# Side-chain substitutions in a minibinder against a glucose-specific EIIA domain

The site posed a mixed chemical problem: a binder had to cover nonpolar side chains while satisfying backbone hydrogen-bonding groups and accommodating nearby charges, many of them on loops. The target was the PTS EIIA type-1 domain of the PTS system glucose-specific EIICBA component from Bacillus subtilis.

Target sequence: DQVFSGKMMGDGFAILPSEGIVVSPVRGKILNVFPTKHAIGLQSDGGREILIHFGIDTVSLKGEGFTSFVSEGDRVEPGQKLLEVDLDAVKPNVPSLMTPIVFTN

Starting minibinder, 71 residues: SVLKYVVLDTEVNGKKLKLIAFLDINGKPALVPKSDEESDGLTFKEIIDAMKKIKESDEFKEFLRENGVLN

Structure prediction before any mutation:
Amino acid sequence: DQVFSGKMMGDGFAILPSEGIVVSPVRGKILNVFPTKHAIGLQSDGGREILIHFGIDTVSLKGEGFTSFVSEGDRVEPGQKLLEVDLDAVKPNVPSLMTPIVFTN
Amino acid sequence: SVLKYVVLDTEVNGKKLKLIAFLDINGKPALVPKSDEESDGLTFKEIIDAMKKIKESDEFKEFLRENGVLN
């Protein structure tokens, strides 16, 4: 019996990447890089917290196909490379490369 | 493109799990973790298993309808 509680509804963005390069949408800093490197939390200079989560079910790959170029605490500029994704390794093993970019605060 | 999403809070094995819930490009329900590994001590396997179970549940589909994500 599953009980769900606590809700926040928002508008974010989704992209369907054709290339395996994830760049920062903002000037800010890296809050964390998920251990499996498929997702990154950022904070813009304006204080908004952003999650970029590459693909659907990509956590199940346990880091295979993902390389991070940044670490927690790094400052970043818009367009700066954050992650590199081996699409040939990832695409056949997940239902979608759809990449939500959502606000977390 | 604009994405409607909702934060889903739940518990797995007595530990908190926060997920982002939305519809994928095919209109099917999808979940991704809101924060890294389990800040609350869940293993990756526990998180993956929980997301799979939640996605298959009628309760999740109803949660999405209640929050305007699913028609």

All structures and outcomes were computed predictions rather than measurements, and real binding may differ. Each step made a substitution in the working design, the best sequence up to that point, and was compared with it.

## 1. M51F

M51F likely worsened binding. Binder M51, in the first helix, had only grazed target V59. With phenylalanine the complex could not be modelled reliably, leaving no new contacts to interpret.

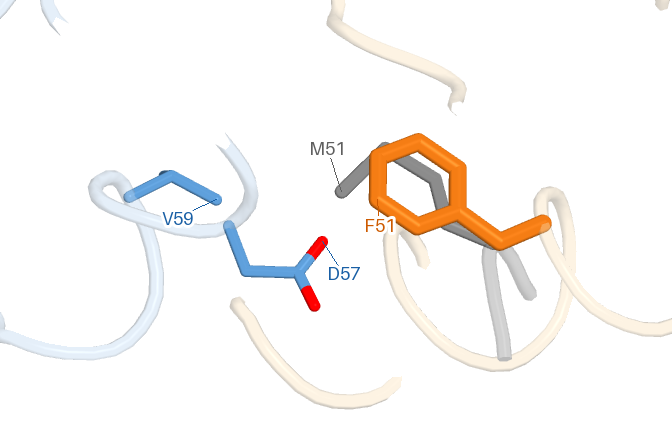
M51F beside target D57 and V59, with the old side chain gray, the new one orange and target residues blue. Throughout, dashed lines are the polar contacts of just the one model drawn; a bond that most other predictions lack is treated as absent in the text.

## 2. M51V

M51V made predicted binding weaker. Valine exchanged a marginal contact with target V59 for one with D57, and binder Y5 lost its backbone hydrogen bond to target G10, despite added packing nearby. A short, β-branched residue may have suited this helix less well than flexible methionine.

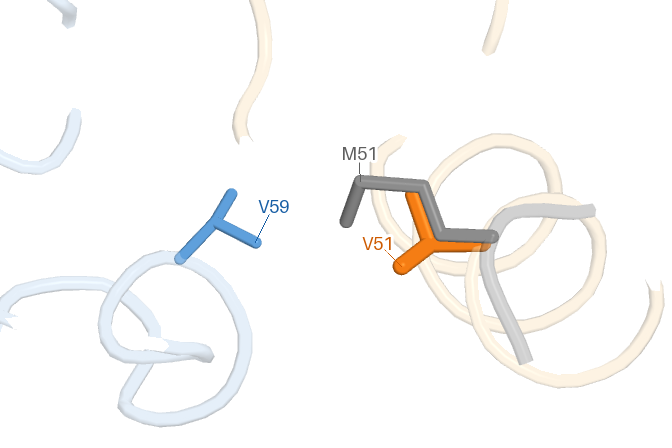
M51V beside target V59.

## 3. N67Y

Modelled binding improved after N67Y, which was carried forward. In the binder's second helix, asparagine had scarcely reached target K7 and M9. Tyrosine hydrogen-bonded to the backbone of target G6 and lay against G6 and M8. Its long ring and hydroxyl plausibly suited a surface offering both nonpolar area and backbone polarity, outweighing the loss of binder Y5's contacts with target G10.

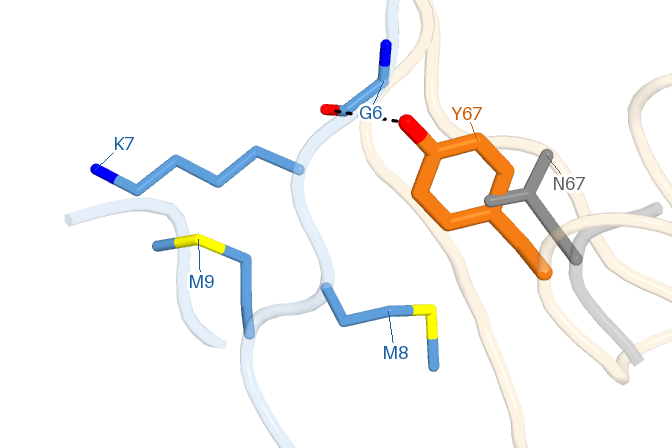
N67Y with target G6, K7, M8 and M9.

## 4. I25K

I25K likely left binding about the same and was not kept. The binder's loop isoleucine had brushed target L16 and M98, whereas lysine rested against L16. Its methylene groups may have been an adequate replacement for such light nonpolar contact.

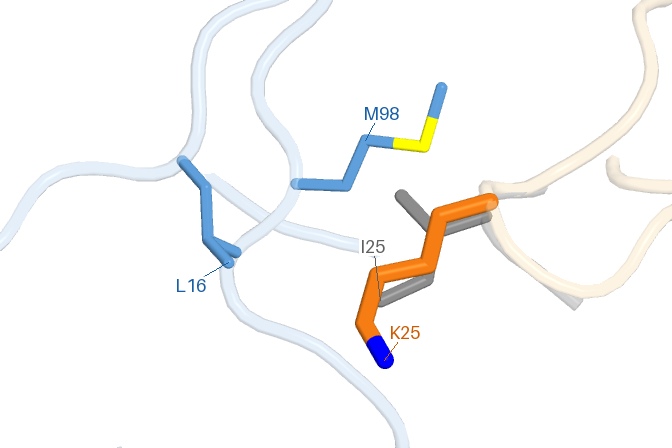
I25K near target L16 and M98.

## 5. E59F

E59F made predicted binding much weaker. Binder E59, in the second helix, had lightly touched target D1, Q2 and F4. Phenylalanine settled against F4, but binder T10 lost its hydrogen bond to the backbone of target V3, and binder L3 and V6 lost some packing. The aromatic contact may have come at the expense of strand alignment.

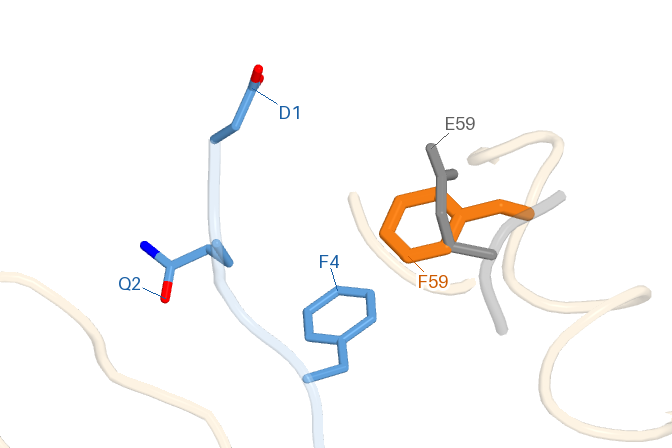
E59F with target D1, Q2 and F4.

## 6. F44Q

Modelled binding fell sharply after F44Q. Binder F44, in the first helix, had leaned on target T36, while glutamine met V59 instead. Binder V2, L3 and Y5 also lost contacts around target D11 and G12. A large nonpolar ring probably seated this helix better than a polar side chain could.

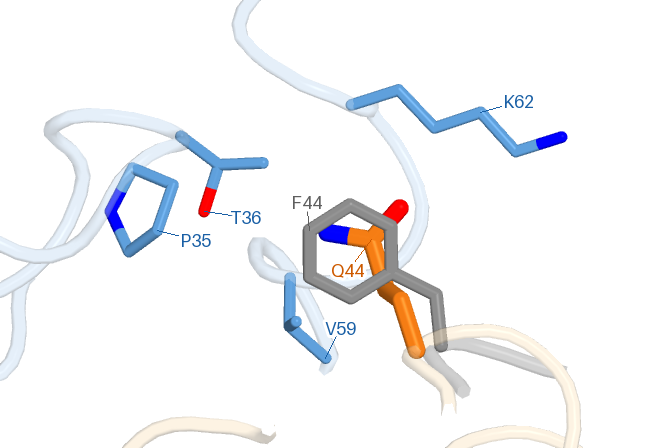
F44Q with target P35, T36, V59 and K62.

## 7. E37Y

For E37Y, the likely result was worse binding. Both side chains at this binder loop position contacted target V59, so the ring gained no new partner. Binder F44 shifted from target T36 to S60, and binder Y67 lost target M8, suggesting that the added bulk disturbed existing packing.

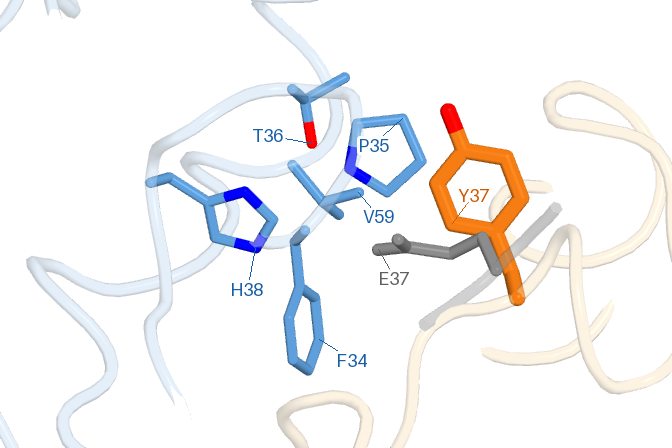
E37Y with target F34, P35, T36, H38 and V59.

## 8. M51K

M51K was predicted to make binding far weaker. No dependable bound arrangement emerged, so contacts could not explain the result. Since aromatic, branched and charged replacements all fared worse, binder M51 may have supported helix packing more than its faint contact with target V59 implied.

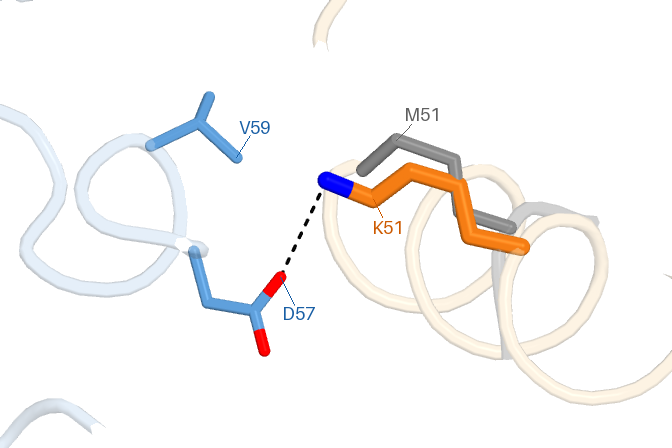
M51K beside target D57 and V59.

## 9. D36L

After D36L, computed binding improved, and leucine joined Y67 in the working design. The binder's loop aspartate had contacted target P35. Leucine kept that contact and added target F34 and V59. These side chains formed a nonpolar patch, which presumably favored a hydrocarbon over a carboxylate that is costly to remove from water.

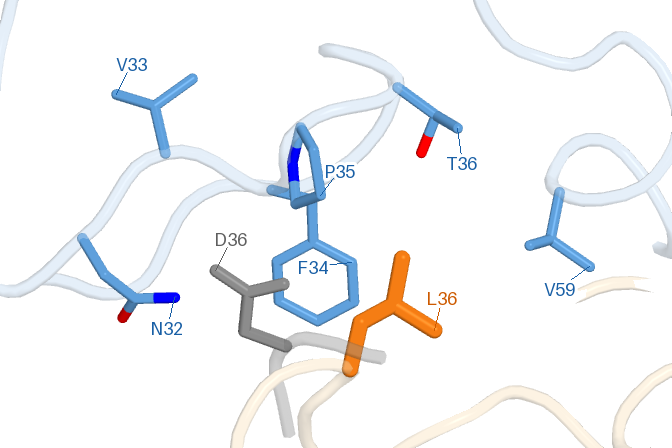
D36L with target N32, V33, F34, P35, T36 and V59.

## 10. L8A

L8A likely gave much better binding and was retained. In the binder's second strand, leucine had pressed against target F4, whereas alanine only skimmed S5 and G6. Reduced contact did not itself explain the gain. One possibility was that the smaller side chain relieved crowding where the neighboring binder residues V7 and D9 paired with the target backbone.

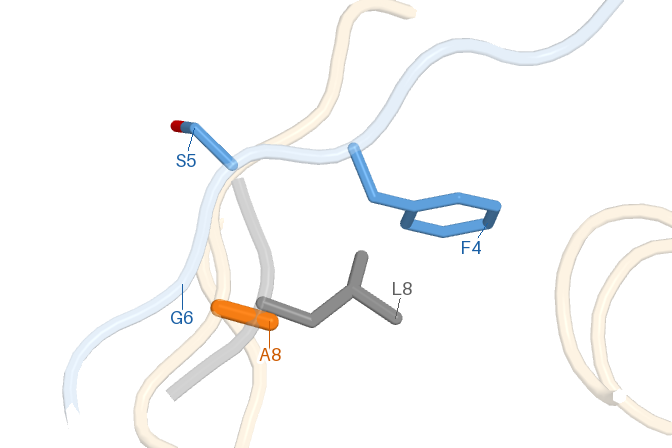
L8A with target F4, S5 and G6.

## 11. L3Q

L3Q made expected binding much weaker. Binder L3, in the first strand, had nestled among target G12, F13, A14 and P100 and formed a backbone hydrogen bond with G12. Glutamine made only glancing contacts and lost that bond, while binder S1 lost its backbone pairing with target A14. Leucine's nonpolar shape apparently helped hold the strand in register.

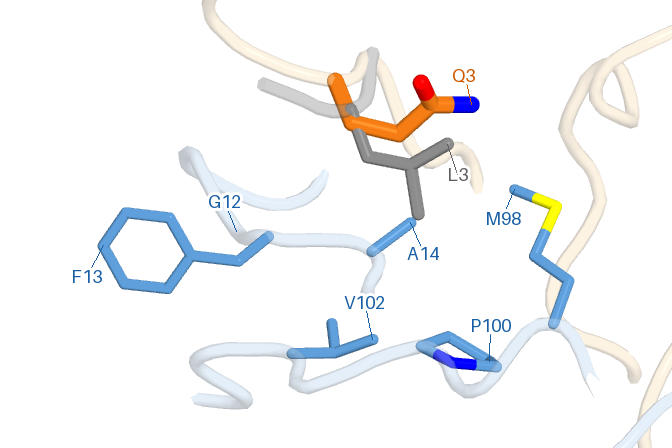
L3Q with target G12, F13, A14, M98, P100 and V102.

## 12. L3F

Predicted binding was greatly reduced after L3F. Phenylalanine preserved leucine's contacts and also reached target V102, while binder I48 lost target S60. These changes did not readily account for so large a decline. Together with L3Q, the result suggested that this position depended on size and shape as well as hydrophobicity.

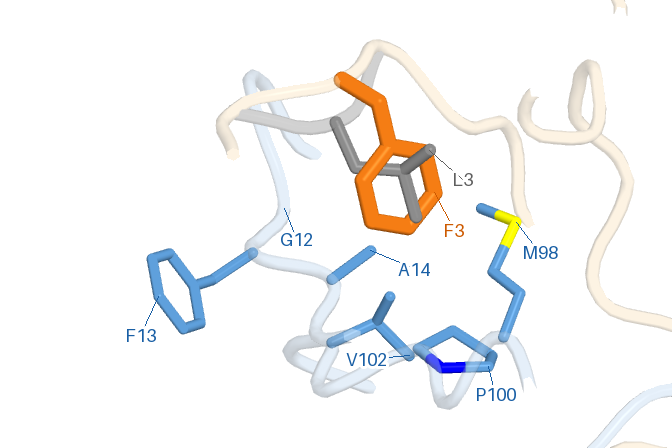
L3F with target G12, F13, A14, M98, P100 and V102.

## 13. I20M

The likely outcome of I20M was much worse binding. In the binder's third strand, both side chains lay against target L51 and V102. However, binder V7 lost its backbone hydrogen bond to target K7, and binder L3 lost target A14. Isoleucine, being β-branched and well suited to strands, may have braced the sheet better than methionine.

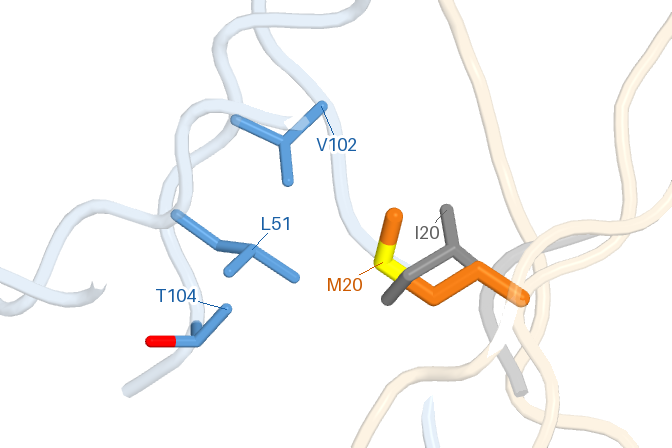
I20M with target L51, V102 and T104.

## 14. Y5W

Y5W made modelled binding far weaker. Binder Y5, in the loop between the first two strands, had contacted target D11, G12 and V102 and hydrogen-bonded to the backbone of F103. Tryptophan spread onto target M8, G10 and T104 and formed hydrogen bonds with G10 and D11, but gave up G12 and the F103 bond. Binder V7 also lost its pairing with target K7. The larger indole, lacking tyrosine's hydroxyl, seemingly displaced interactions more valuable than those it added.

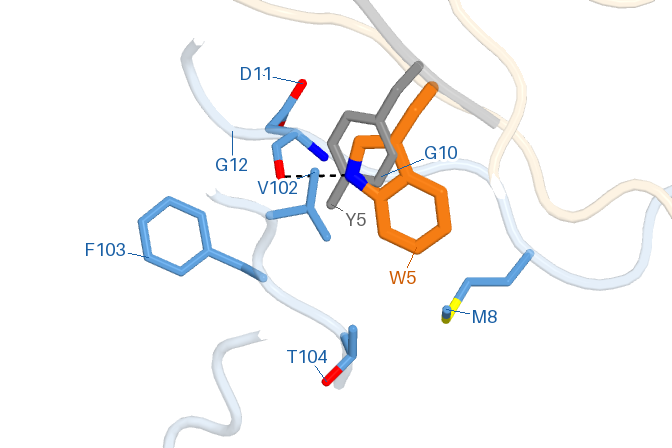
Y5W with target M8, G10, D11, G12, V102, F103 and T104.

## 15. K34E

Computed binding was essentially unchanged after K34E, and lysine stayed. Either residue in this binder loop rested on target T104. Tolerance of the reversal suggested that the sign of the charge mattered little here.

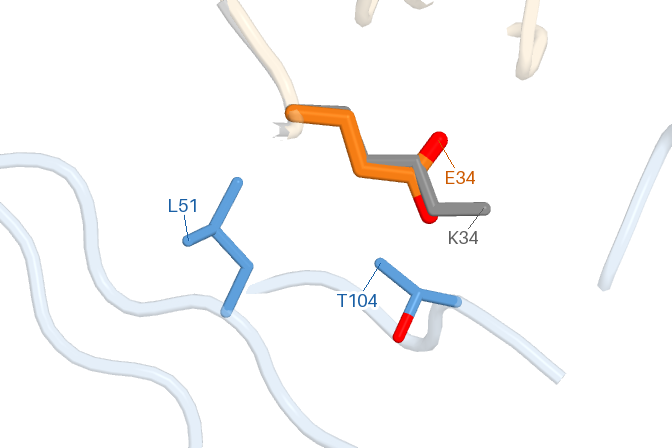
K34E near target L51 and T104.

## 16. V12Q

V12Q likely worsened binding greatly. Binder V12, in the second strand, had been in slight contact with target Q2, and the variant could not be placed on the target with confidence. Valine may have stabilized the binder's own sheet, although the contacts offered no test of this.

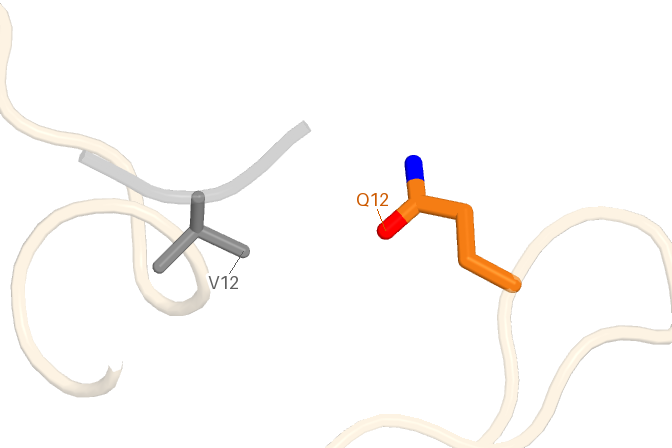
V12Q with the old binder laid onto the new pose and no target residue close enough to be drawn.

## 17. K34L

K34L made predicted binding weaker. Leucine maintained the loop's contact with target T104, but binder E37 now lay near target E72, a potentially repulsive pairing. Given that glutamate had been tolerated, the position may have preferred a hydrophilic side chain.

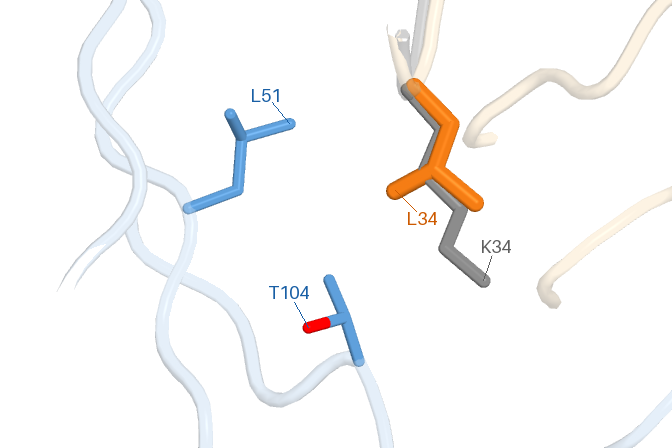
K34L near target L51 and T104.

## 18. F44H

Modelled binding dropped steeply after F44H. The helix phenylalanine had covered target P35 and T36, whereas histidine retained only P35. Binder V7 and E11 also lost hydrogen bonds to target K7 and Q2, respectively. As with glutamine, a smaller and more polar side chain appeared unable to replace the phenyl ring.

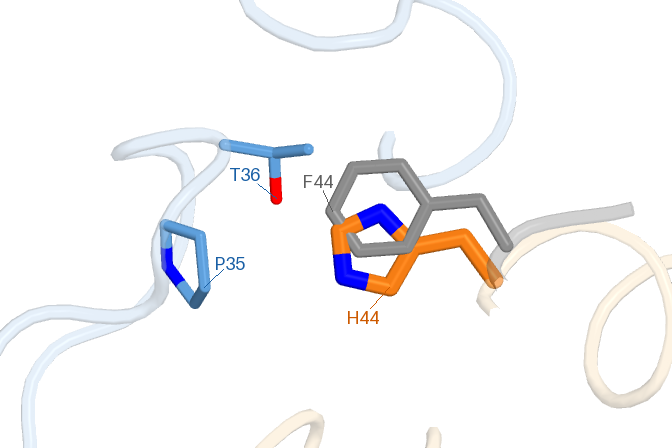
F44H with target P35 and T36.

## The resulting design

The best design carried L8A+D36L+N67Y. It was predicted to bind far better than the starting minibinder, and its interface was modelled with confidence.

Final sequence: SVLKYVVADTEVNGKKLKLIAFLDINGKPALVPKSLEESDGLTFKEIIDAMKKIKESDEFKEFLREYGVLN

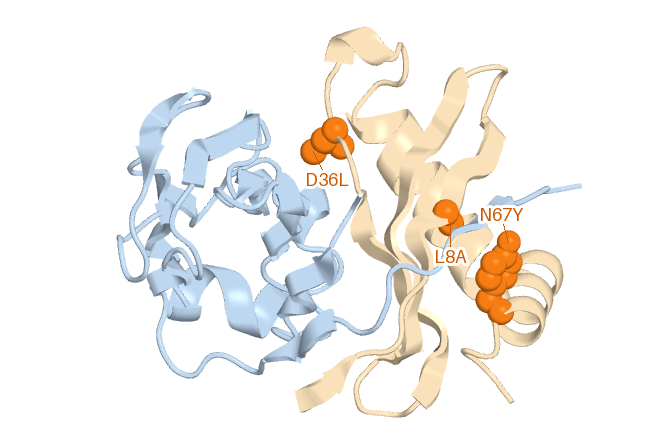
The final complex, with the target pale blue, the binder pale orange and the side chains of L8A+D36L+N67Y as orange spheres.

## What the target favored

The predictions favored a binder whose N-terminal strands paired with the target backbone, with binder S1, L3, V7 and D9 meeting target A14, G12, K7 and S5, respectively. Around this pairing, the preferred binder residues were leucine at 3 against target F13, A14 and P100, tyrosine at 5 reaching the target F103 backbone, isoleucine at 20 over target L51 and V102, and a small alanine at 8.

Elsewhere, they favored nonpolar cover for the target patch around F34, P35, T36 and V59, supplied by binder L36 and F44, and a hydrogen-bonding aromatic at binder position 67 beside target G6 and M8. Binder position 25 accepted lysine, and position 34 accepted either charge but fared worse with leucine.

The changes to avoid in the binder were polar replacements at 3, 12 and 44, larger aromatics at 3, 5, 37 and 59, methionine at 20, and every tested replacement of M51. Added contact alone was a poor guide to predicted binding, which often fell when backbone hydrogen bonds elsewhere were lost.